The target is an HTH HARE-type domain-containing protein from Anaerolineae.

Target sequence: MKILEPDYNSPPITDQALKILDVLQDKPGEWMKRKEIALALGKRRLTPYDIELLQRLCDEKLAEIGKRPNPTPIGFEYAYRAMSED

Starting minibinder sequence: MSLFEQTKELLLEFAKILIKAGMKELANESLDLVGKANDPEDVMYASQFFDVMDDLVKETRGIVTKEQYKKLKRIYYEVAEVTIELEKKANQ

Modelled complex:
């Protein structure tokens, strides 16, 4: 019987990051705005930590960020979707 | 003054207006975001500040005085301008 060695090669993705990814994966191919992600998580708005986790998911190629036009003074808002498995 | 510092100053001014209007909990949302920002030139934080201000401007309409609302809207547009500049820097 072999003793399994600890995995020191990659840090684990946090439970909160996995919840966010699950929200995105529940609507594959659909762009979700920050407010829509917050609502799916049962929150009034995303925290700065939630935004940091979204950025990490994008850096890891598990999600992607896009810009959608809107009628605000900035003219756009950010939206996210789960990366395609293709 | 950095664009991030300008955004923080605008959020502080926004919070002061909300406090004078008796909307202390909404003011605390703005201050909480400022206190938790980690990267002074991160457009993601600036855009999040803008999103909060967009909601607060909408929530204060008809509740604060017309003078207070006008000031809140001015700050809102100024933060939008800072956010646009940060987005341009991020794409250089």
């Amino acid at each position: 019987m072999k003793i399994l060695e600890p995995d020191y090669n990659s840090p684990p993705i946090t439970d909160q990051a996995l919840k966010i990814l699950d929200v995105l994966q529940d609507k594959p191919g659909e762009w979700m705005k920050r407010k829509e992600i917050a609502l799916a998580l049962g929150k009034r708005r995303l925290t700065p930590y939630d935004i940091e986790l979204l950025q990490r998911l994008c850096d890891e190629k598990l999600a992607e960020i896009g810009k959608r036009p809107n009628p605000t003074p900035i003219g756009f808002e950010y939206a996210y979707r789960a990366m395609s498995e293709d | 003054m950095s664009l991030f510092e300008q955004t923080k100053e605008l959020l502080l001014e926004f919070a002061k207006i909300l406090i004078k209007a008796g909307m202390k909990e909404l003011a605390n949302e703005s201050l909480d975001l400022v206190g938790k920002a980690n990267d002074p030139e991160d457009v993601m934080y600036a855009s999040q500040f803008f999103d909060v201000m967009d909601d607060l401007v909408k929530e204060t309409r008809g509740i604060v005085t017309k003078e207070q609302y006008k000031k809140l809207k001015r700050i809102y547009y100024e933060v939008a301008e800072v956010t646009i500049e940060l987005e341009k820097k991020a794409n250089q």

All structures and binding outcomes here are computed predictions, and none has been measured in an experiment.

The first candidate puts methionine in place of the binder's Asp32, asparagine in place of Met44 and histidine in place of Gln48. Asp32 has no steady target contact. Met44 lies against target Gln55, Ile65 and Tyr78, and its backbone hydrogen-bonds to Arg34. Gln48 bonds to the backbone of target Leu46 and touches Ile51.

The modelled interaction gets stronger, and this becomes the parent sequence. His48 keeps glutamine's contacts and also packs against target Leu46, Asn44 keeps only the backbone bond, and Met32 grazes target Pro48. A ring that both bonds and packs may explain the gain, though no mutation is tested alone.

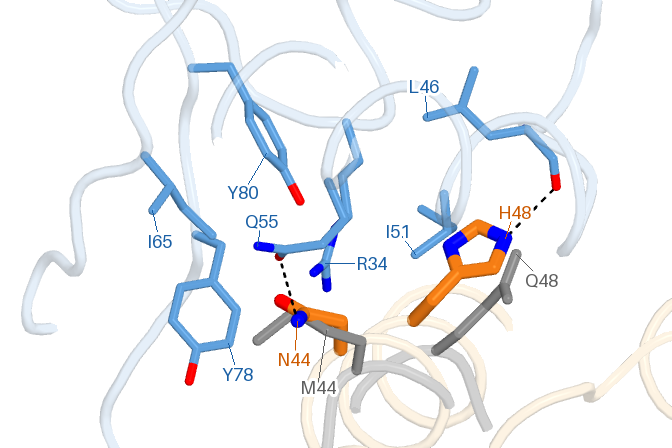
Asparagine in place of Met44 and histidine in place of Gln48, with old side chains gray, new ones orange and target residues, including Arg34, Leu46 and Ile51, blue. Throughout, dashed lines are the polar contacts of just the one model drawn; only those that persist from model to model count as bonds in the text.

Next come glutamine in place of His48 and serine in place of Phe50, both on the binder's third helix. His48 engages target Leu46 and Ile51, while Phe50 covers the target loop of Thr72, Pro73 and Ile74.

Predicted affinity is much lower, so the parent sequence stays. The model cannot place this binder reliably, which leaves no contacts to show which mutation is responsible.

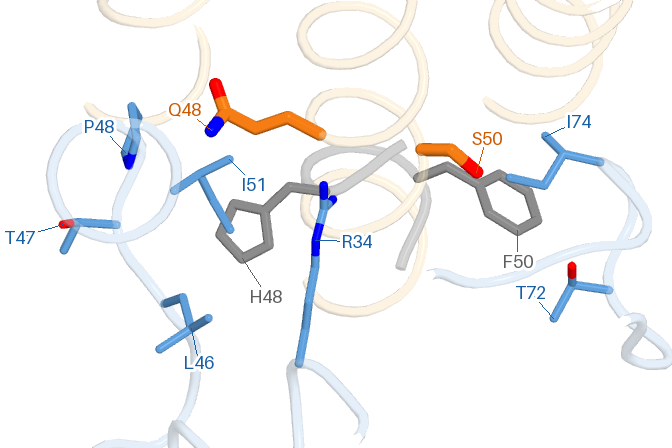
Glutamine in place of His48 and serine in place of Phe50, near target Leu46, Ile51, Thr72 and Ile74.

Glutamine in place of His48, the partner of target Leu46, is now paired with isoleucine in place of Thr83, a fourth-helix residue resting on target Ile74.

Computed binding goes down sharply, and neither mutation is kept. Ile83 still meets target Ile74, but Gln48 touches only target Ile51, and binder Tyr45 and Val52 lose their packing. The missing bond to Leu46 is a plausible cost, although isoleucine may contribute too.

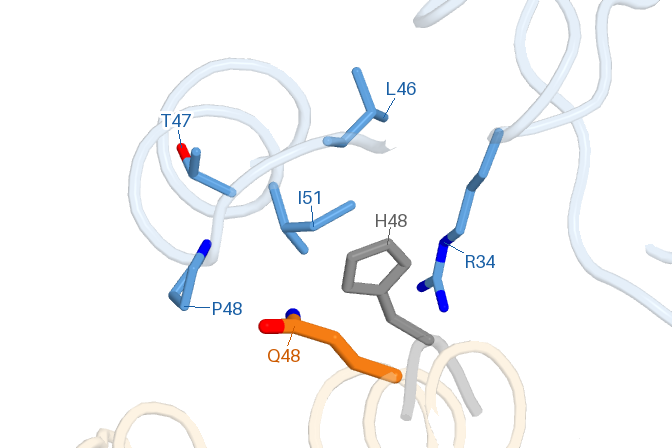
Glutamine in place of His48, with target Leu46, Pro48 and Ile51.

Another candidate has tyrosine in place of Lys36 and aspartate in place of Glu87. Lys36 reaches target Pro48 from a binder loop. Glu87, on the fourth helix, forms a salt bridge with target Lys67 and leans on Phe76.

The pair is predicted to be beneficial and enters the parent sequence. Tyr36 stays on target Pro48, while Asp87 retains glutamate's partners and adds a hydrogen bond to target Tyr78. Other contacts are both gained and lost. Aromatic rings often pack well on proline, and the shorter acid may be better placed, so either mutation could help.

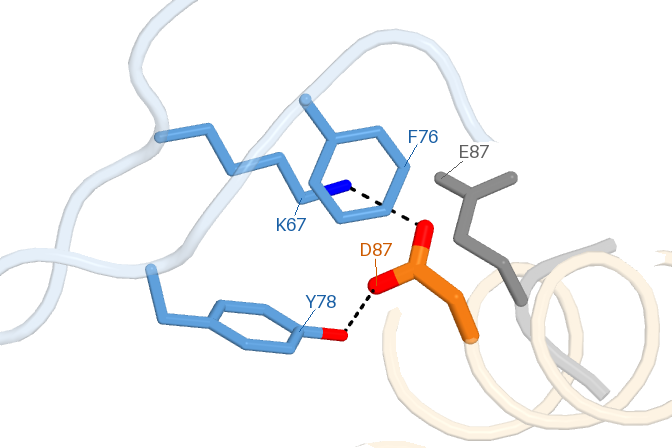
Aspartate in place of Glu87, beside target Lys67, Phe76 and Tyr78.

Three mutations follow together: asparagine in place of Glu41, serine in place of Phe50 and isoleucine in place of Thr83. Glu41 sits in a loop without a steady target partner, Phe50 spans target Thr72 to Ile74, and Thr83 touches that same isoleucine.

This candidate is far less likely to bind, by the model, and is set aside. Asn41 finds no partner, Ser50 only brushes target Ile74, and Ile83 remains against it. Isoleucine at 83 has now accompanied two large losses, which casts suspicion on it, though its contacts reveal no defect.

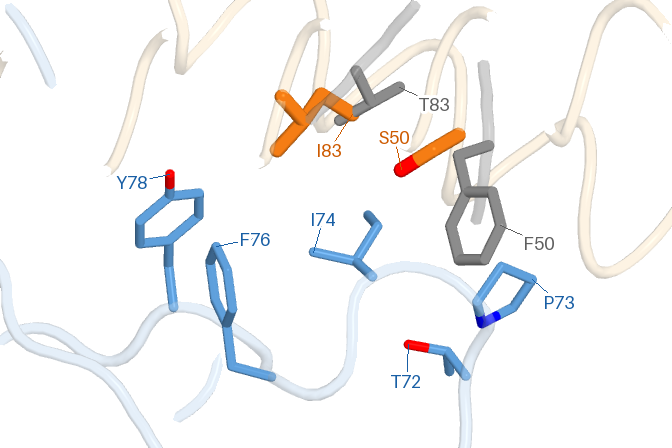
Serine in place of Phe50 and isoleucine in place of Thr83, around target Thr72, Pro73 and Ile74.

The next candidate combines phenylalanine in place of Leu11 with serine in place of Phe50. Leu11, on the first helix, makes no lasting contact with the target, whereas Phe50 lies across its Thr72 to Ile74 loop.

Predicted affinity is much higher, and both mutations join the parent sequence. Phe11 has no steady target contact and Ser50 scarcely reaches target Ile74, so their own contacts do not explain the gain. Elsewhere, binder Met32 and Leu33 settle onto target Pro48, and binder Tyr36 onto target Tyr49. The larger residue at 11 may adjust the packing of the binder's helices, but its effect is not isolated.

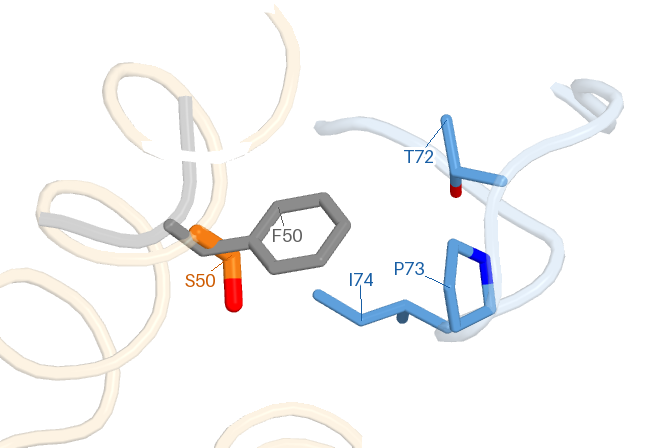
Serine in place of Phe50, with target Thr72, Pro73 and Ile74.

Asparagine in place of Leu26 is then tried with phenylalanine in place of His48. Leu26, on the second helix, skims target Arg44 and Arg45. His48 bonds to the target's Leu46 backbone amid Thr47, Pro48 and Ile51.

The modelled interaction gets much weaker, and the parent sequence stands. Asn26 loses touch with the target, and the packing just gained by binder residues 32, 33 and 36 disappears. Phe48 fits against target Arg45, Pro48 and Ile51 but cannot make histidine's hydrogen bond, suggesting that a ring alone is insufficient.

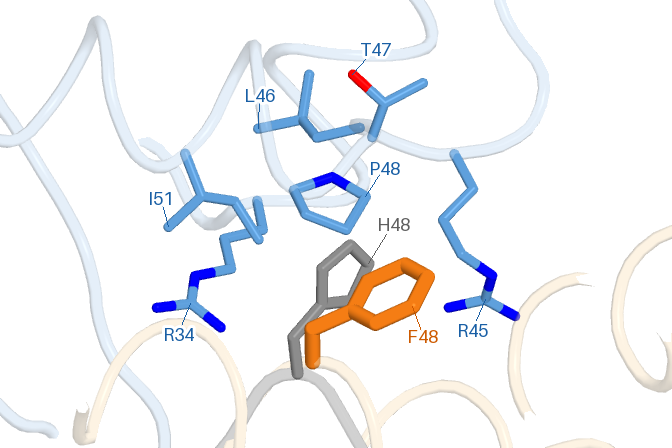
Phenylalanine in place of His48, among target Arg45, Leu46, Pro48 and Ile51.

A further candidate carries phenylalanine in place of Glu29, serine in place of Asn44 and leucine in place of Ile84. From the second helix, Glu29 forms salt bridges with target Arg44 and Arg45. Asn44 now hydrogen-bonds to target Arg34 and Gln55, and Ile84 touches target Ile74.

These mutations are predicted to be strongly deleterious and are dropped. No dependable complex emerges. Removing an acid from beside the arginines is a likely cost, inseparable here from the other changes.

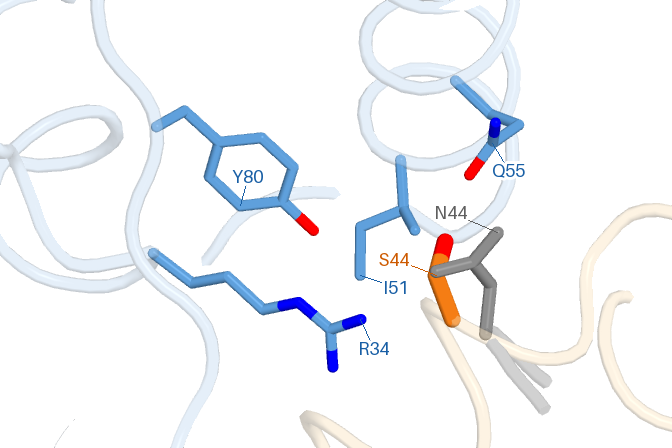
Serine in place of Asn44, overlaid on the parent's pose near target Arg34, Ile51 and Gln55.

Aspartate in place of Glu29 and lysine in place of Asp55 alter two acidic positions. Glu29 pairs with target Arg44 and Arg45, and Asp55, on the third helix, with target Lys35 and Arg45.

Computed binding goes down steeply, leaving the parent sequence unchanged. The binder's placement is uncertain. Lysine would probably be repelled by this basic patch, and aspartate may be too short at 29.

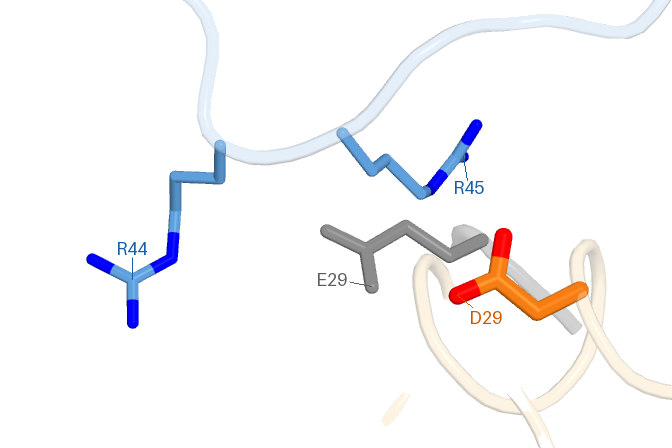
Aspartate in place of Glu29, with target Arg44 and Arg45.

The third helix next receives histidine in place of Asn44, phenylalanine in place of Ser50 and histidine in place of Asp51. Asn44 contacts target Arg34, Ile51 and Gln55, Ser50 grazes target Ile74, and Asp51 makes a salt bridge with target Arg34.

Predicted affinity is lower, and the candidate is not retained. His44 bonds to target Arg34 through its backbone and also to Gln55, and Phe50 again covers the target loop. His51, however, makes only glancing contacts. The lost salt bridge may outweigh the added packing.

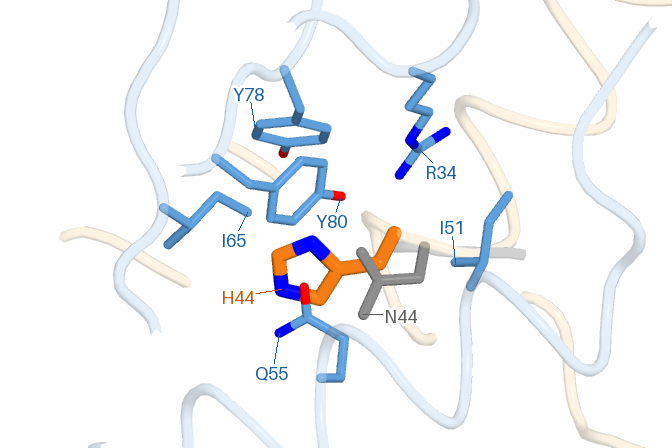
Histidine in place of Asn44, near target Arg34, Gln55 and Tyr78.

The following candidate has glutamate in place of both Asp54 and Thr83. Asp54, on the third helix, lightly touches target Thr72, and Thr83 rests on target Ile74.

By the model, it is much less likely to bind, and it is discarded. Glu54 has no steady partner, Glu83 remains against target Ile74, and binder Leu33 and Tyr36 lose contacts. Holding a charge against a hydrophobic side chain may be costly. Since isoleucine also fares poorly at 83, threonine's size and mild polarity may both matter.

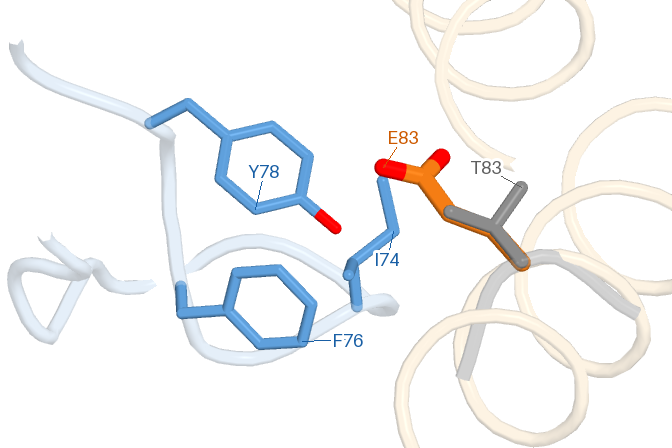
Glutamate in place of Thr83, beside target Ile74, Phe76 and Tyr78.

Next are isoleucine in place of Val52, valine in place of Thr83 and glutamate in place of Asp87. Val52 lies against target Arg45 and Thr83 against target Ile74, while Asp87 engages target Lys67, Phe76 and Tyr78.

The modelled interaction gets far weaker, so none is carried forward. With no reliable arrangement to inspect, the cause is unclear. Even conservative mutations, which add a carbon or exchange a hydroxyl for a methyl group, can apparently upset the fit in combination.

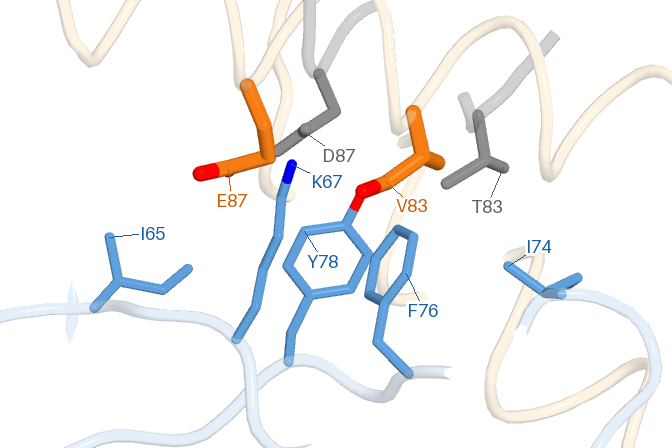
Glutamate in place of Asp87 and valine in place of Thr83, with target Lys67, Ile74, Phe76 and Tyr78.

Isoleucine in place of Tyr36 comes with leucine in place of Asp87. Tyr36 lies on target Pro48 and Tyr49 and hydrogen-bonds to Glu52. Asp87 makes its polar contacts with target Lys67 and Tyr78.

The combination is predicted to be highly deleterious, and the parent sequence is kept. The model settles on no convincing complex. Neither new side chain can form a hydrogen bond or salt bridge, which may account for the loss.

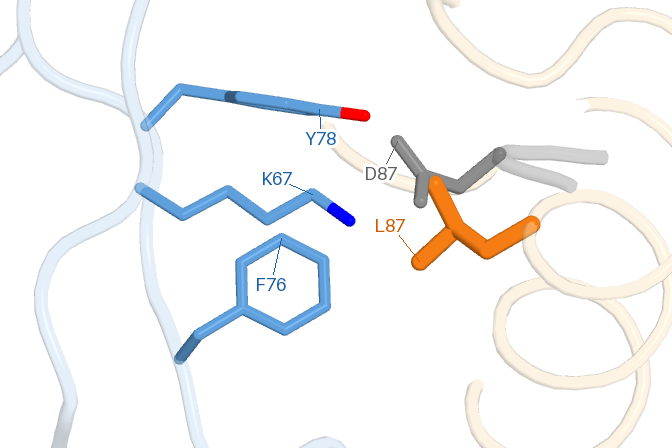
Leucine in place of Asp87, near target Lys67, Phe76 and Tyr78.

Another candidate introduces lysine in place of Asp51 and histidine in place of Tyr77. Asp51 pairs with target Arg34, and Tyr77, on the fourth helix, rests against target Pro73.

Predicted affinity is far lower, and both mutations are rejected. The new contacts cannot be read with confidence. Lysine would bring a positive charge toward the arginine and, like the earlier histidine at 51, removes the salt bridge. Poorer packing on the proline may add to the cost.

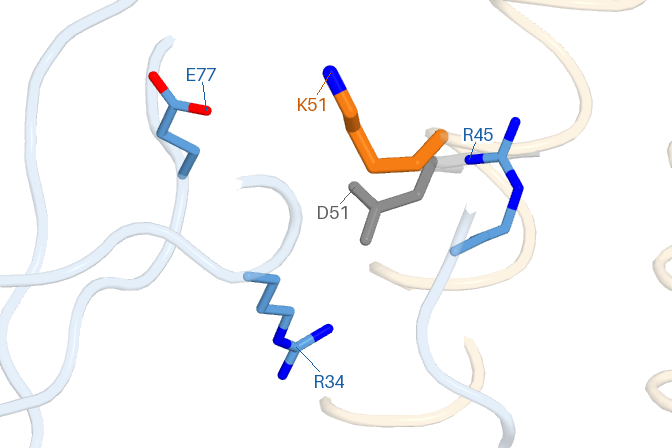
Lysine in place of Asp51, with target Arg34, Arg45 and Glu77.

On the second helix, arginine in place of Glu29 accompanies methionine in place of Leu33. Glu29 bridges target Arg44 and Arg45, and Leu33 touches target Pro48.

Computed binding goes down greatly, and the parent sequence remains. No trustworthy binding geometry results. Repulsion among arginines is the simplest inference, though a contribution from methionine cannot be excluded.

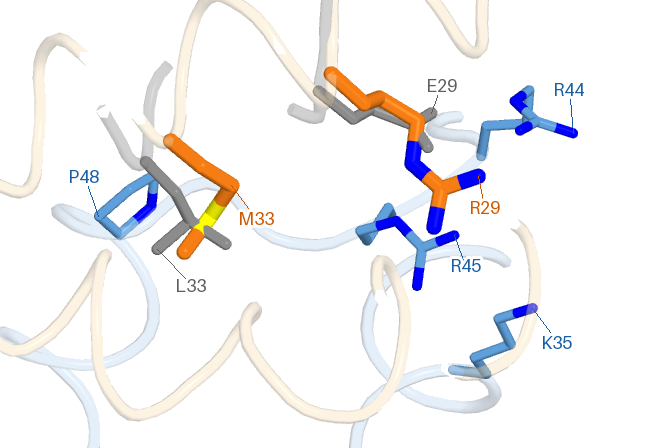
Arginine in place of Glu29 and methionine in place of Leu33, overlaid on the parent's pose beside target Arg44, Arg45 and Pro48.

Serine in place of Glu29 is paired with arginine in place of Ser50. Glu29 holds target Arg44 and Arg45, while Ser50 makes only slight contact with target Ile74.

The modelled interaction gets much weaker, and neither mutation is adopted. Arg50 lies along target Ile74 and bonds to the backbone of Phe76, but Ser29 hardly reaches target Arg45, and binder Val52 loses contact with it. A new salt bridge from binder Glu25 to that arginine apparently fails to compensate. Every candidate lacking Glu29 fares much worse, suggesting that both its charge and its reach matter.

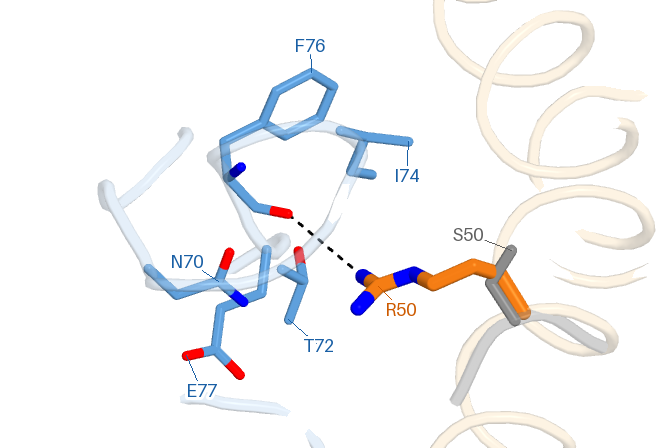
Arginine in place of Ser50, near target Thr72, Ile74 and Phe76.

The best design overall is the sixth candidate, with predicted affinity far higher than that of the starting sequence. It carries Phe11, Met32, Tyr36, Asn44, His48, Ser50 and Asp87.

Final sequence: MSLFEQTKELFLEFAKILIKAGMKELANESLMLVGYANDPEDVNYASHFSDVMDDLVKETRGIVTKEQYKKLKRIYYEVAEVTIELDKKANQ

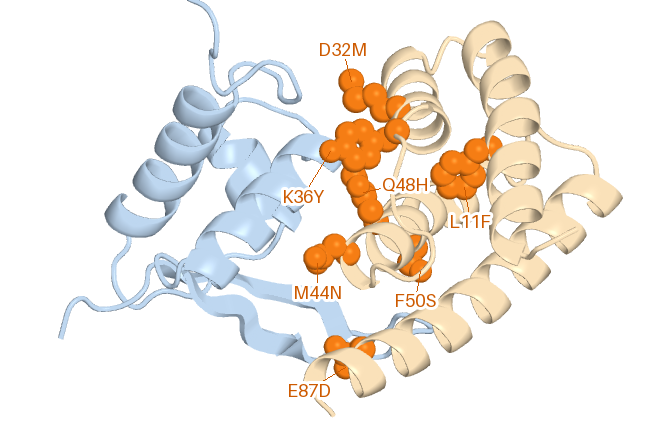
The whole final complex, with the target pale blue, the binder pale orange and side chains that differ from the start as orange spheres.

The predictions favor a binder that meets this target's basic residues with acids: Glu29 for target Arg44 and Arg45, Asp51 for target Arg34, Asp55 for target Lys35 and Arg45, and Asp87 for target Lys67. They also favor side chains that both pack and hydrogen-bond, namely His48 at the target's Leu46 backbone, Tyr36 at its Pro48, Tyr49 and Glu52, and Asn44 at its Arg34, Ile51 and Gln55. Nonpolar contact comes from binder Met32 and Leu33 on target Pro48, and from binder Tyr76, Tyr77, Ala80, Thr83 and Ile84 around target Pro73 and Ile74. Binder position 50 needs no large side chain, at least alongside Phe11.

The predictions disfavor removing or reversing those negative charges, giving up the hydrogen bonds at binder positions 36, 48 and 87, and replacing Thr83 with a purely hydrophobic or acidic residue. Because every candidate combines mutations, each preference for a single position remains an inference.